# Refining a minibinder against protocadherin alpha-C2

The surface covered by this 80-residue minibinder lay along several strands and adjoining loops of a cadherin domain from human protocadherin alpha-C2. It offered backbone edges for hydrogen bonding, hydrophobic patches and an acidic loop.

Target sequence: LEDSYSIYIQENNLPGVLLCTVQATDPDEKENAEVTYSLLEREIQGLPVTSYVSINSASGSLYAVNSFDYEKFREFFVTVEAQDKGSPPLSSTVTANVYVVDMNDHAPHI

Starting binder: QLHINFNPPLGTQIYKNDKEFMRGTKKDKRRIKRYLKRELKKAKKAGDKKLIKLIKRNMKRYERFFKEILKIFLKRLAAQ

A model of the two together, with the target as the first chain:
């Protein structure tokens, strides 16, 4: 069974930046190995997880929706579900803990 | 059961668990430092002052980044 992952991202990222790509594989078989990716629903600070991250269901690419500000938002977790199209379909989940890292380069540039 | 892996781009660091954190950060720190030093050499050879500045800024950003993720990791361990 999969342990949780820790993802460290720099604050003040550009909106839409690629955070990572999730890749699921079937160790026993690769025939018809099309995999669909989704984020399990949850709320983070009263908003849905999709307010913070987006996943491409076909590629597994995880994107930041907006820039993260360490002073407002420091950590959260997301759970990704991967499901193949086998018979029967196999699925797995993995949880990633996301840490927004203080880069101390936010001096207002006057 | 599907095996799930994460593939980070250069600006994101991902570690499978606490056990992998220390080894992974040392490896990634060396890899990134080596890459940026090589890019700095190329920029100096080309006389590209703007790019030299950018690379030096990124070197400082990554030094800070790895210091900060170690702090987060150690705080998390202390809270267990």
């Amino acid at each position: 069974l999969e342990d949780s992952y820790s993802i460290y991202i720099q604050e003040n990222n550009l909106p839409g930046v690629l955070l990572c790509t999730v890749q699921a594989t079937d160790p026993d078989e690769k025939e018809n190995a099309e995999v669909t990716y989704s984020l399990l629903e949850r709320e983070i600070q009263g908003l849905p997880v999709t307010s913070y991250v987006s996943i491409n269901s076909a590629s597994g690419s995880l994107y930041a929706v907006n820039s993260f500000d360490y002073e407002k938002f420091r950590e959260f977790f997301v759970t990704v579900e991967a499901q193949d199209k086998g018979s029967p379909p196999l699925s797995s989940t993995v949880t990633a803990n996301v840490y927004v890292v203080d880069m101390n380069d936010h001096a207002p540039h006057i | 059961q599907l095996h799930i892996n994460f593939n980070p781009p250069l600006g994101t660091q991902i570690y499978k668990n606490d056990k992998e954190f220390m080894r992974g950060t040392k490896k990634d720190k060396r890899r990134i430092k080596r890459y940026l030093k090589r890019e700095l050499k190329k920029a100096k050879k080309a006389g590209d002052k703007k790019l030299i500045k950018l690379i030096k800024r990124n070197m400082k950003r990554y030094e800070r980044f790895f210091k900060e993720i170690l702090k987060i990791f150690l705080k998390r361990l202390a809270a267990q």

The binder's first strand paired with target T21, Q23 and T25, and its second with target S6 and Y8. Its second helix covered target Y8, Y99, V101 and the loop from D102 to D105.

All structures and outcomes here were computed, and no affinity was measured. Each candidate was compared with the parent sequence, the best design up to that point.

## 1. A46S/R76K

Introduced into the binder, A46S/R76K left predicted affinity about the same. Position 46, in the first helix, had no stable target contact with either side chain. On the second helix, R76 had rested against target Y99 and hydrogen-bonded to it, whereas lysine bonded to target S6. One interaction may have offset the other, and the parent sequence stayed.

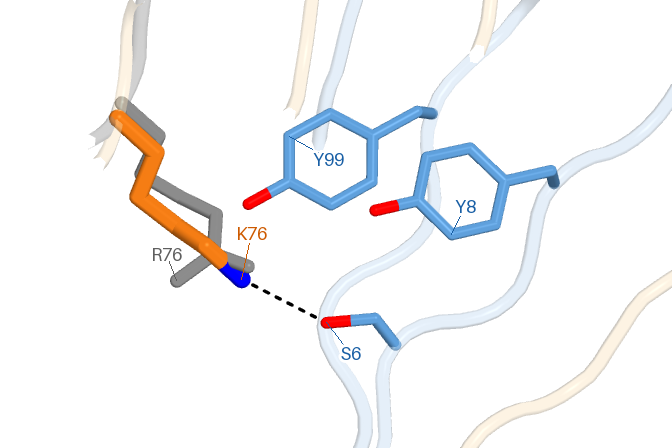
R76K near target S6, Y8 and Y99, with the old side chain gray, the new one orange and target residues blue. These views use one predicted model apiece and draw its polar contacts as dashes; the text counts only contacts that most of the models share.

## 2. Q1T/I14W

With Q1T/I14W, the binder was predicted to bind less tightly, and the edits were dropped. Binder Q1 had only grazed the target, while I14 on the second strand nestled against target Y5, I7 and C20. The candidate could not be placed reliably. Tryptophan may have been too bulky, although neither edit was tested alone.

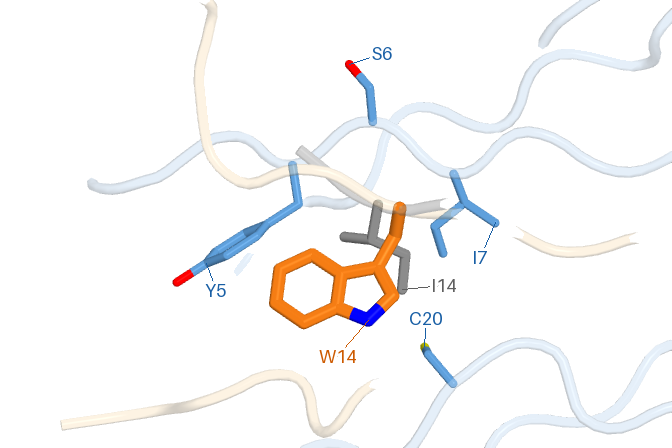
I14W beside target Y5, S6, I7 and C20.

## 3. F65L

In silico, F65L lowered affinity for the target and was not kept. From the second helix, the phenylalanine had contacted target Y8, I9, Q10, V101 and M103. No dependable complex emerged with leucine, suggesting that this patch needed the ring's shape as well as its hydrophobicity.

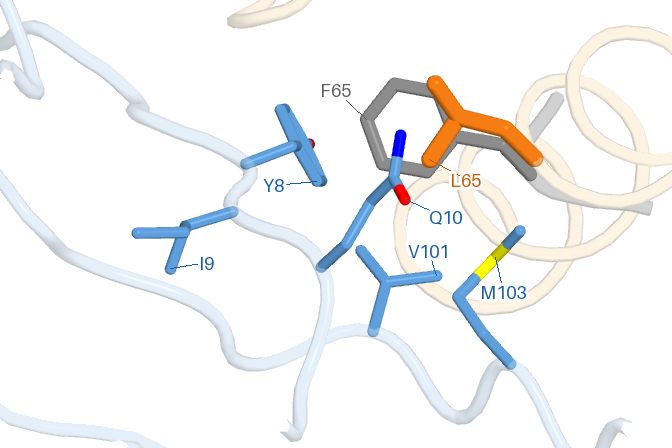
F65L among target Y8, I9, Q10, V101 and M103.

## 4. I32T/R76K

Engineering in I32T/R76K made the binder a tighter predicted partner, and this candidate became the parent sequence. Binder K76 again exchanged target Y99 for a hydrogen bond to S6, while position 32 in the first helix made no lasting contact before or after. Comparison with candidate 1 hinted at a role for I32T, but that candidate also carried A46S, and the contacts did not explain the difference.

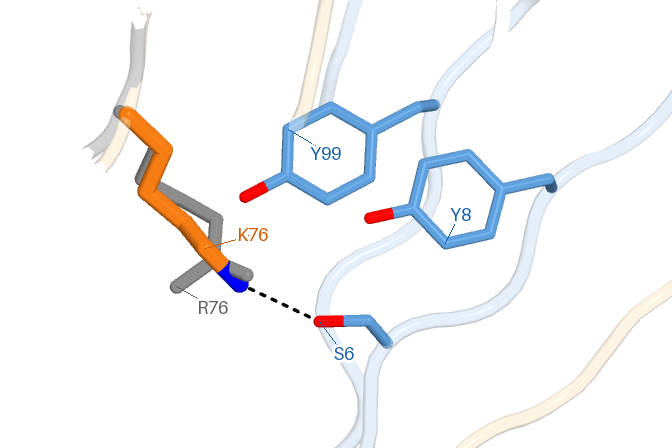
R76K with target S6, Y8 and Y99.

## 5. E20D

Once introduced, E20D improved computed affinity and was carried forward. It shortened an acidic side chain in the first helix while preserving its charge. Neither residue engaged the target steadily, so the contacts left the gain unexplained.

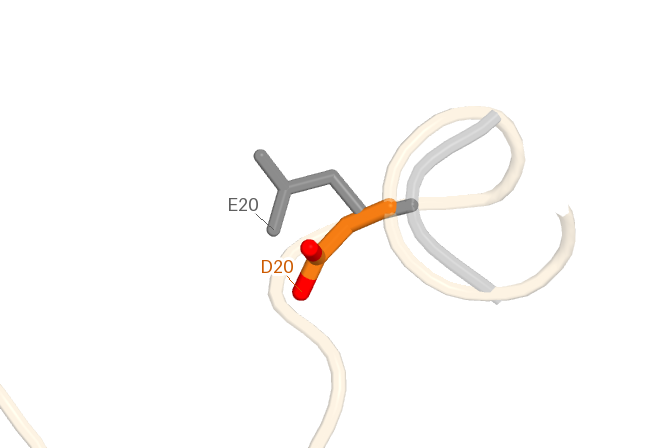
E20D, with no target residue close enough to draw.

## 6. M22R/G24K/D28N/A46S

With M22R/G24K/D28N/A46S, the modelled binder appeared to bind more tightly, and all four edits entered the parent sequence. These first-helix positions had no persistent target contacts before or after. Elsewhere, binder P9 shifted from target L18 to C20, binder Q13 settled against target Y8, and binder R61 gained a hydrogen bond to the backbone of target E11. Binder I4 lost its backbone bond to target Y5, and binder F21 left target Y8.

Replacing glycine may have steadied the helix, but no single edit could be credited.

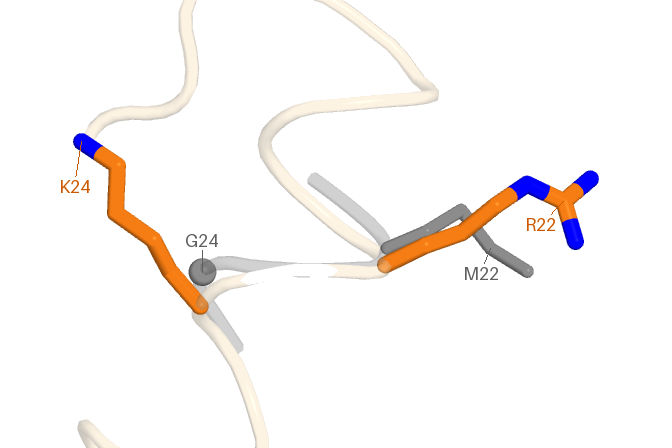
M22R and G24K, with no target residue near enough to show.

## 7. I14A

In silico, I14A sharply lowered affinity and was rejected. In the parent sequence, I14 lay against target I7 and C20; with alanine, the binding arrangement became uncertain. A methyl group probably left this hydrophobic site underfilled. Together with candidate 2, this suggested a preference for an intermediate size.

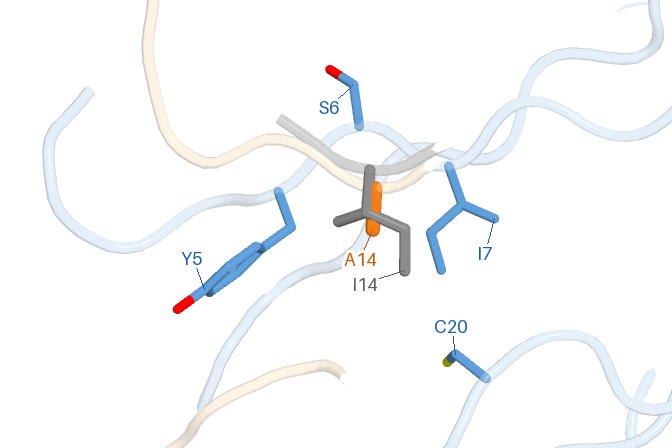
I14A beside target Y5, S6, I7 and C20.

## 8. Y15Q/I69V

Building in Y15Q/I69V made the binder a much looser predicted partner, so the parent sequence stood. Binder Y15 had paired its backbone with target S6 and leaned on target Y8, but glutamine merely brushed target S4 and S6. On the second helix, V69 preserved the contact with target Y8.

Binder R61 and R64 also lost hydrogen bonds to target Q10, E11 and D102, while binder L54 reached target L14 and binder N58 bonded to target Q10. Weakened strand pairing may have shifted the helix, though the edits were not separated.

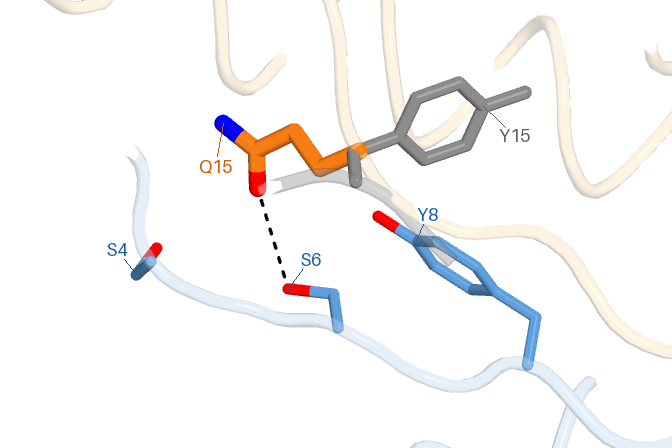
Y15Q near target S4, S6 and Y8.

## 9. P9V/Y15L/F65V/I69L

Introduced together, P9V/Y15L/F65V/I69L severely compromised predicted affinity and were discarded. The binder's loop residue P9 had touched target L19 and C20, while binder Y15, F65 and I69 had converged on target Y8. No trustworthy placement remained. Removing two aromatic rings from that cluster was a plausible cause, but individual effects were unresolved.

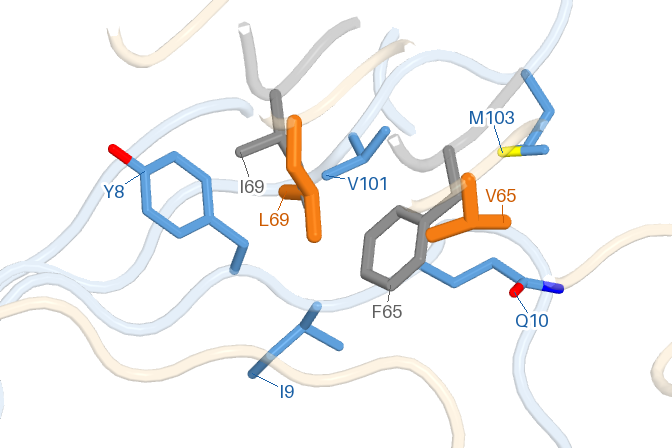
F65V and I69L with target Y8, I9, Q10, V101 and M103.

## 10. N5S/P8I/Y15E/R64M

With N5S/P8I/Y15E/R64M, the binder was expected to bind far less tightly, and none of the edits was retained. Binder S5 kept the backbone pairing with target Q23, and loop position 8 stayed peripheral. Binder E15, however, lost the tyrosine's hold on target S6 and Y8. Binder M64 still touched target M103 and N104 but lacked arginine's salt bridge and hydrogen bond to target D102. Either loss could have outweighed the small packing gains elsewhere.

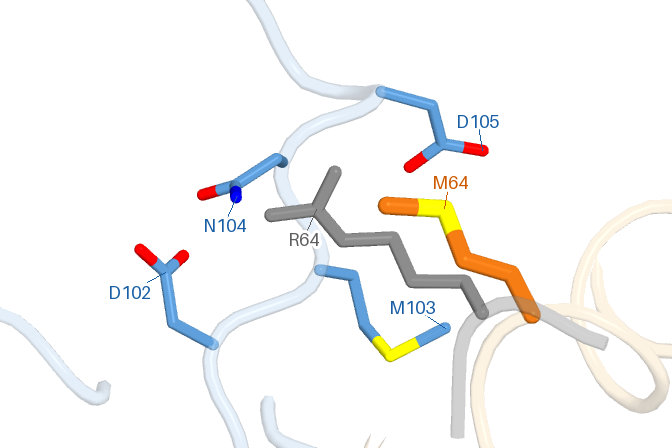
R64M beside target D102, M103, N104 and D105.

## 11. Q13F

Q13F greatly reduced affinity in silico and was set aside. Like glutamine, phenylalanine at this second-strand position lay against target Y8 and paired with its backbone. Binder I4, F6 and P9 even gained contacts with target Y5, A96 and L18, respectively. The contacts therefore did not account for the decline.

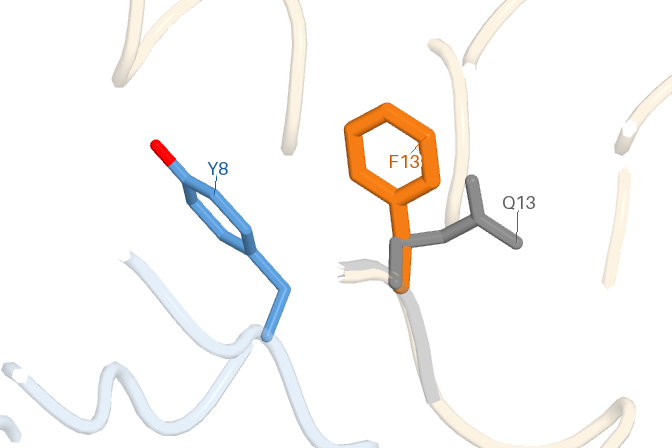
Q13F next to target Y8.

## 12. F65W

With F65W engineered in, the target was predicted to find the binder a far looser partner, so F65 stayed. Phenylalanine had fitted between target Y8, I9, Q10, V101 and M103, whereas tryptophan yielded no reliable complex. Since smaller leucine had also fared worse, the site seemed to tolerate little change in size or shape.

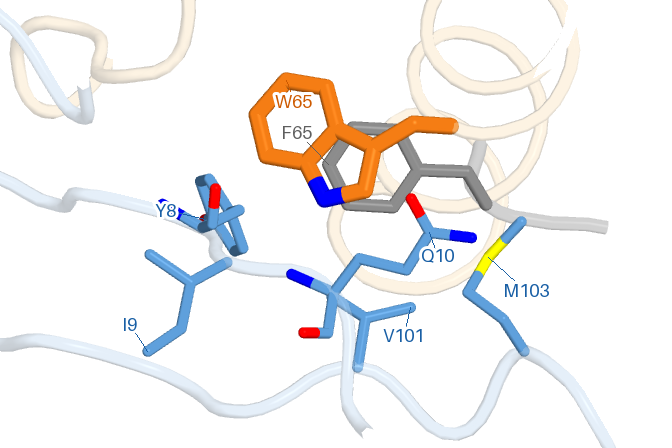
F65W among target Y8, I9, Q10, V101 and M103.

## 13. H3S/Y15F

Introduced into the binder, H3S/Y15F compromised computed affinity and was not adopted. Both positions kept their backbone pairing, and binder F15 still lay against target Y8. Serine lost the histidine's contact with target P27, and binder P9, Q13 and F65 lost contacts with target C20, Y8 and I9, respectively, although binder I4 gained target A24. Sparser packing may have mattered, but either edit could have been responsible.

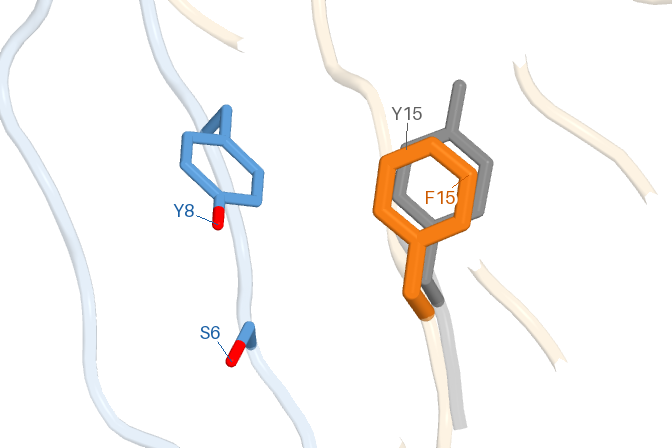
Y15F near target S6 and Y8.

## 14. E68D

With E68D, the binder appeared to bind much less tightly in the prediction, and the parent sequence was unchanged. Glutamate had reached from the second helix to target V101; with aspartate, the binder's position was uncertain. Because charge was conserved, shorter reach or aspartate's poorer fit to helices seemed the likelier cause.

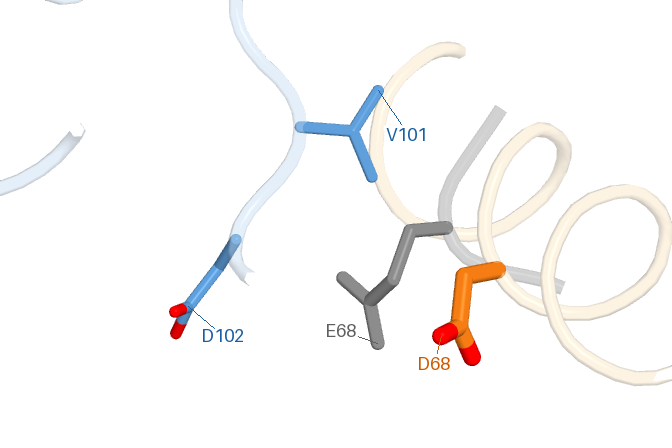
E68D beside target V101 and D102.

## 15. T12L

In silico, T12L lowered affinity substantially and was dropped. In the loop between the binder's strands, threonine had touched target L19 and hydrogen-bonded to its backbone. The leucine candidate could not be positioned with confidence, perhaps because the edit added bulk and removed a hydroxyl suited to that backbone edge.

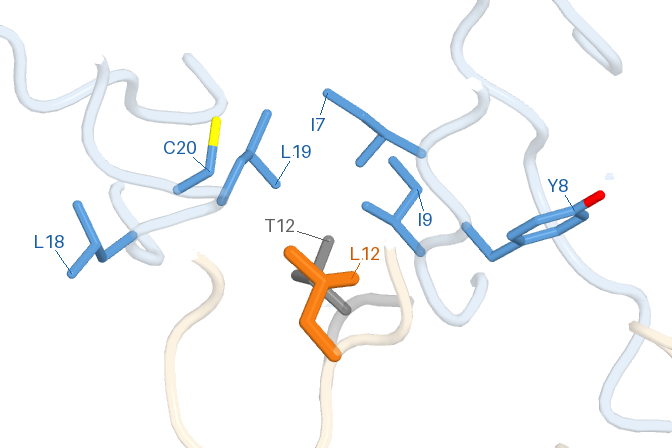
T12L with target I7, Y8, I9, L18, L19 and C20.

## 16. I55V

Engineering in I55V gave the target a tighter predicted partner, and the edit was kept. It trimmed one carbon from a second-helix side chain. Neither residue held a consistent target contact, so the interface offered no direct explanation.

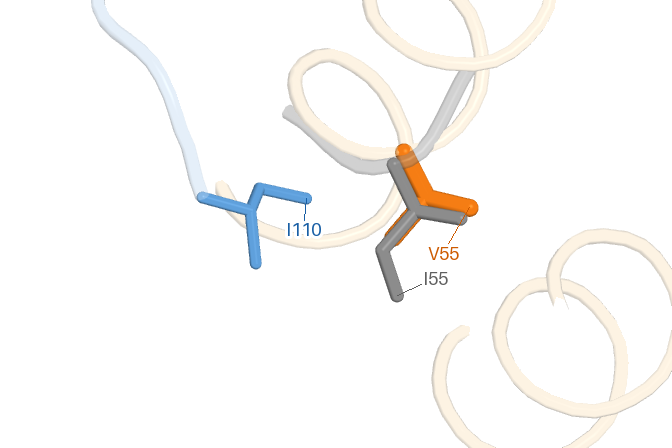
I55V with target I110.

## The resulting binder

Candidate 16 was the best design overall, with predicted binding far better than at the start. It carried E20D/M22R/G24K/D28N/I32T/A46S/I55V/R76K, and among these positions only 76 contacted the target steadily.

Final binder: QLHINFNPPLGTQIYKNDKDFRRKTKKNKRRTKRYLKRELKKAKKSGDKKLIKLVKRNMKRYERFFKEILKIFLKKLAAQ

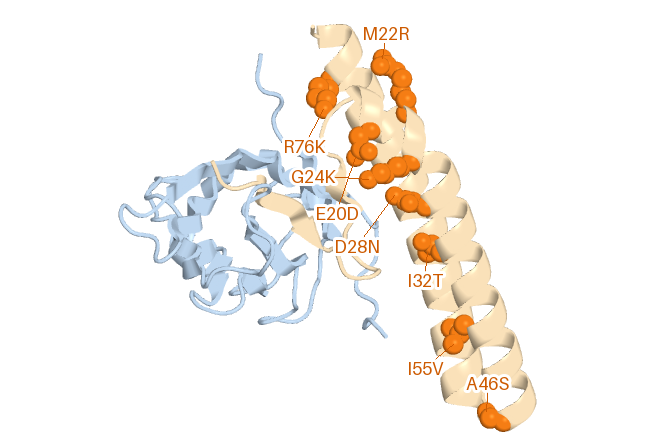
The final complex, with the target pale blue, the binder pale orange and side chains that differ from the start as orange spheres.

## What this target wanted

The predictions favored a binder that paired with both target strand edges, through the backbones of its H3, N5 and N7 on one side and Q13 and Y15 on the other. Hydrophobic binder L2, I4 and F6 packed extensively, though they were never edited. The preferred side chains were a small hydroxyl-bearing threonine at 12, glutamine over phenylalanine at 13 and a medium-sized hydrophobic isoleucine at 14. Tyrosine appeared best at 15, although it was only changed alongside other positions.

On the binder's second helix, the predictions favored phenylalanine at 65 and glutamate at 68. The best design also kept arginines at 61 and 64 facing target D105 and D102, and isoleucines at 69 and 72 over target Y8. The results argued against resizing the closely fitted side chains or giving up polar anchors, and favored preserving that interface while exploring helix positions outside it.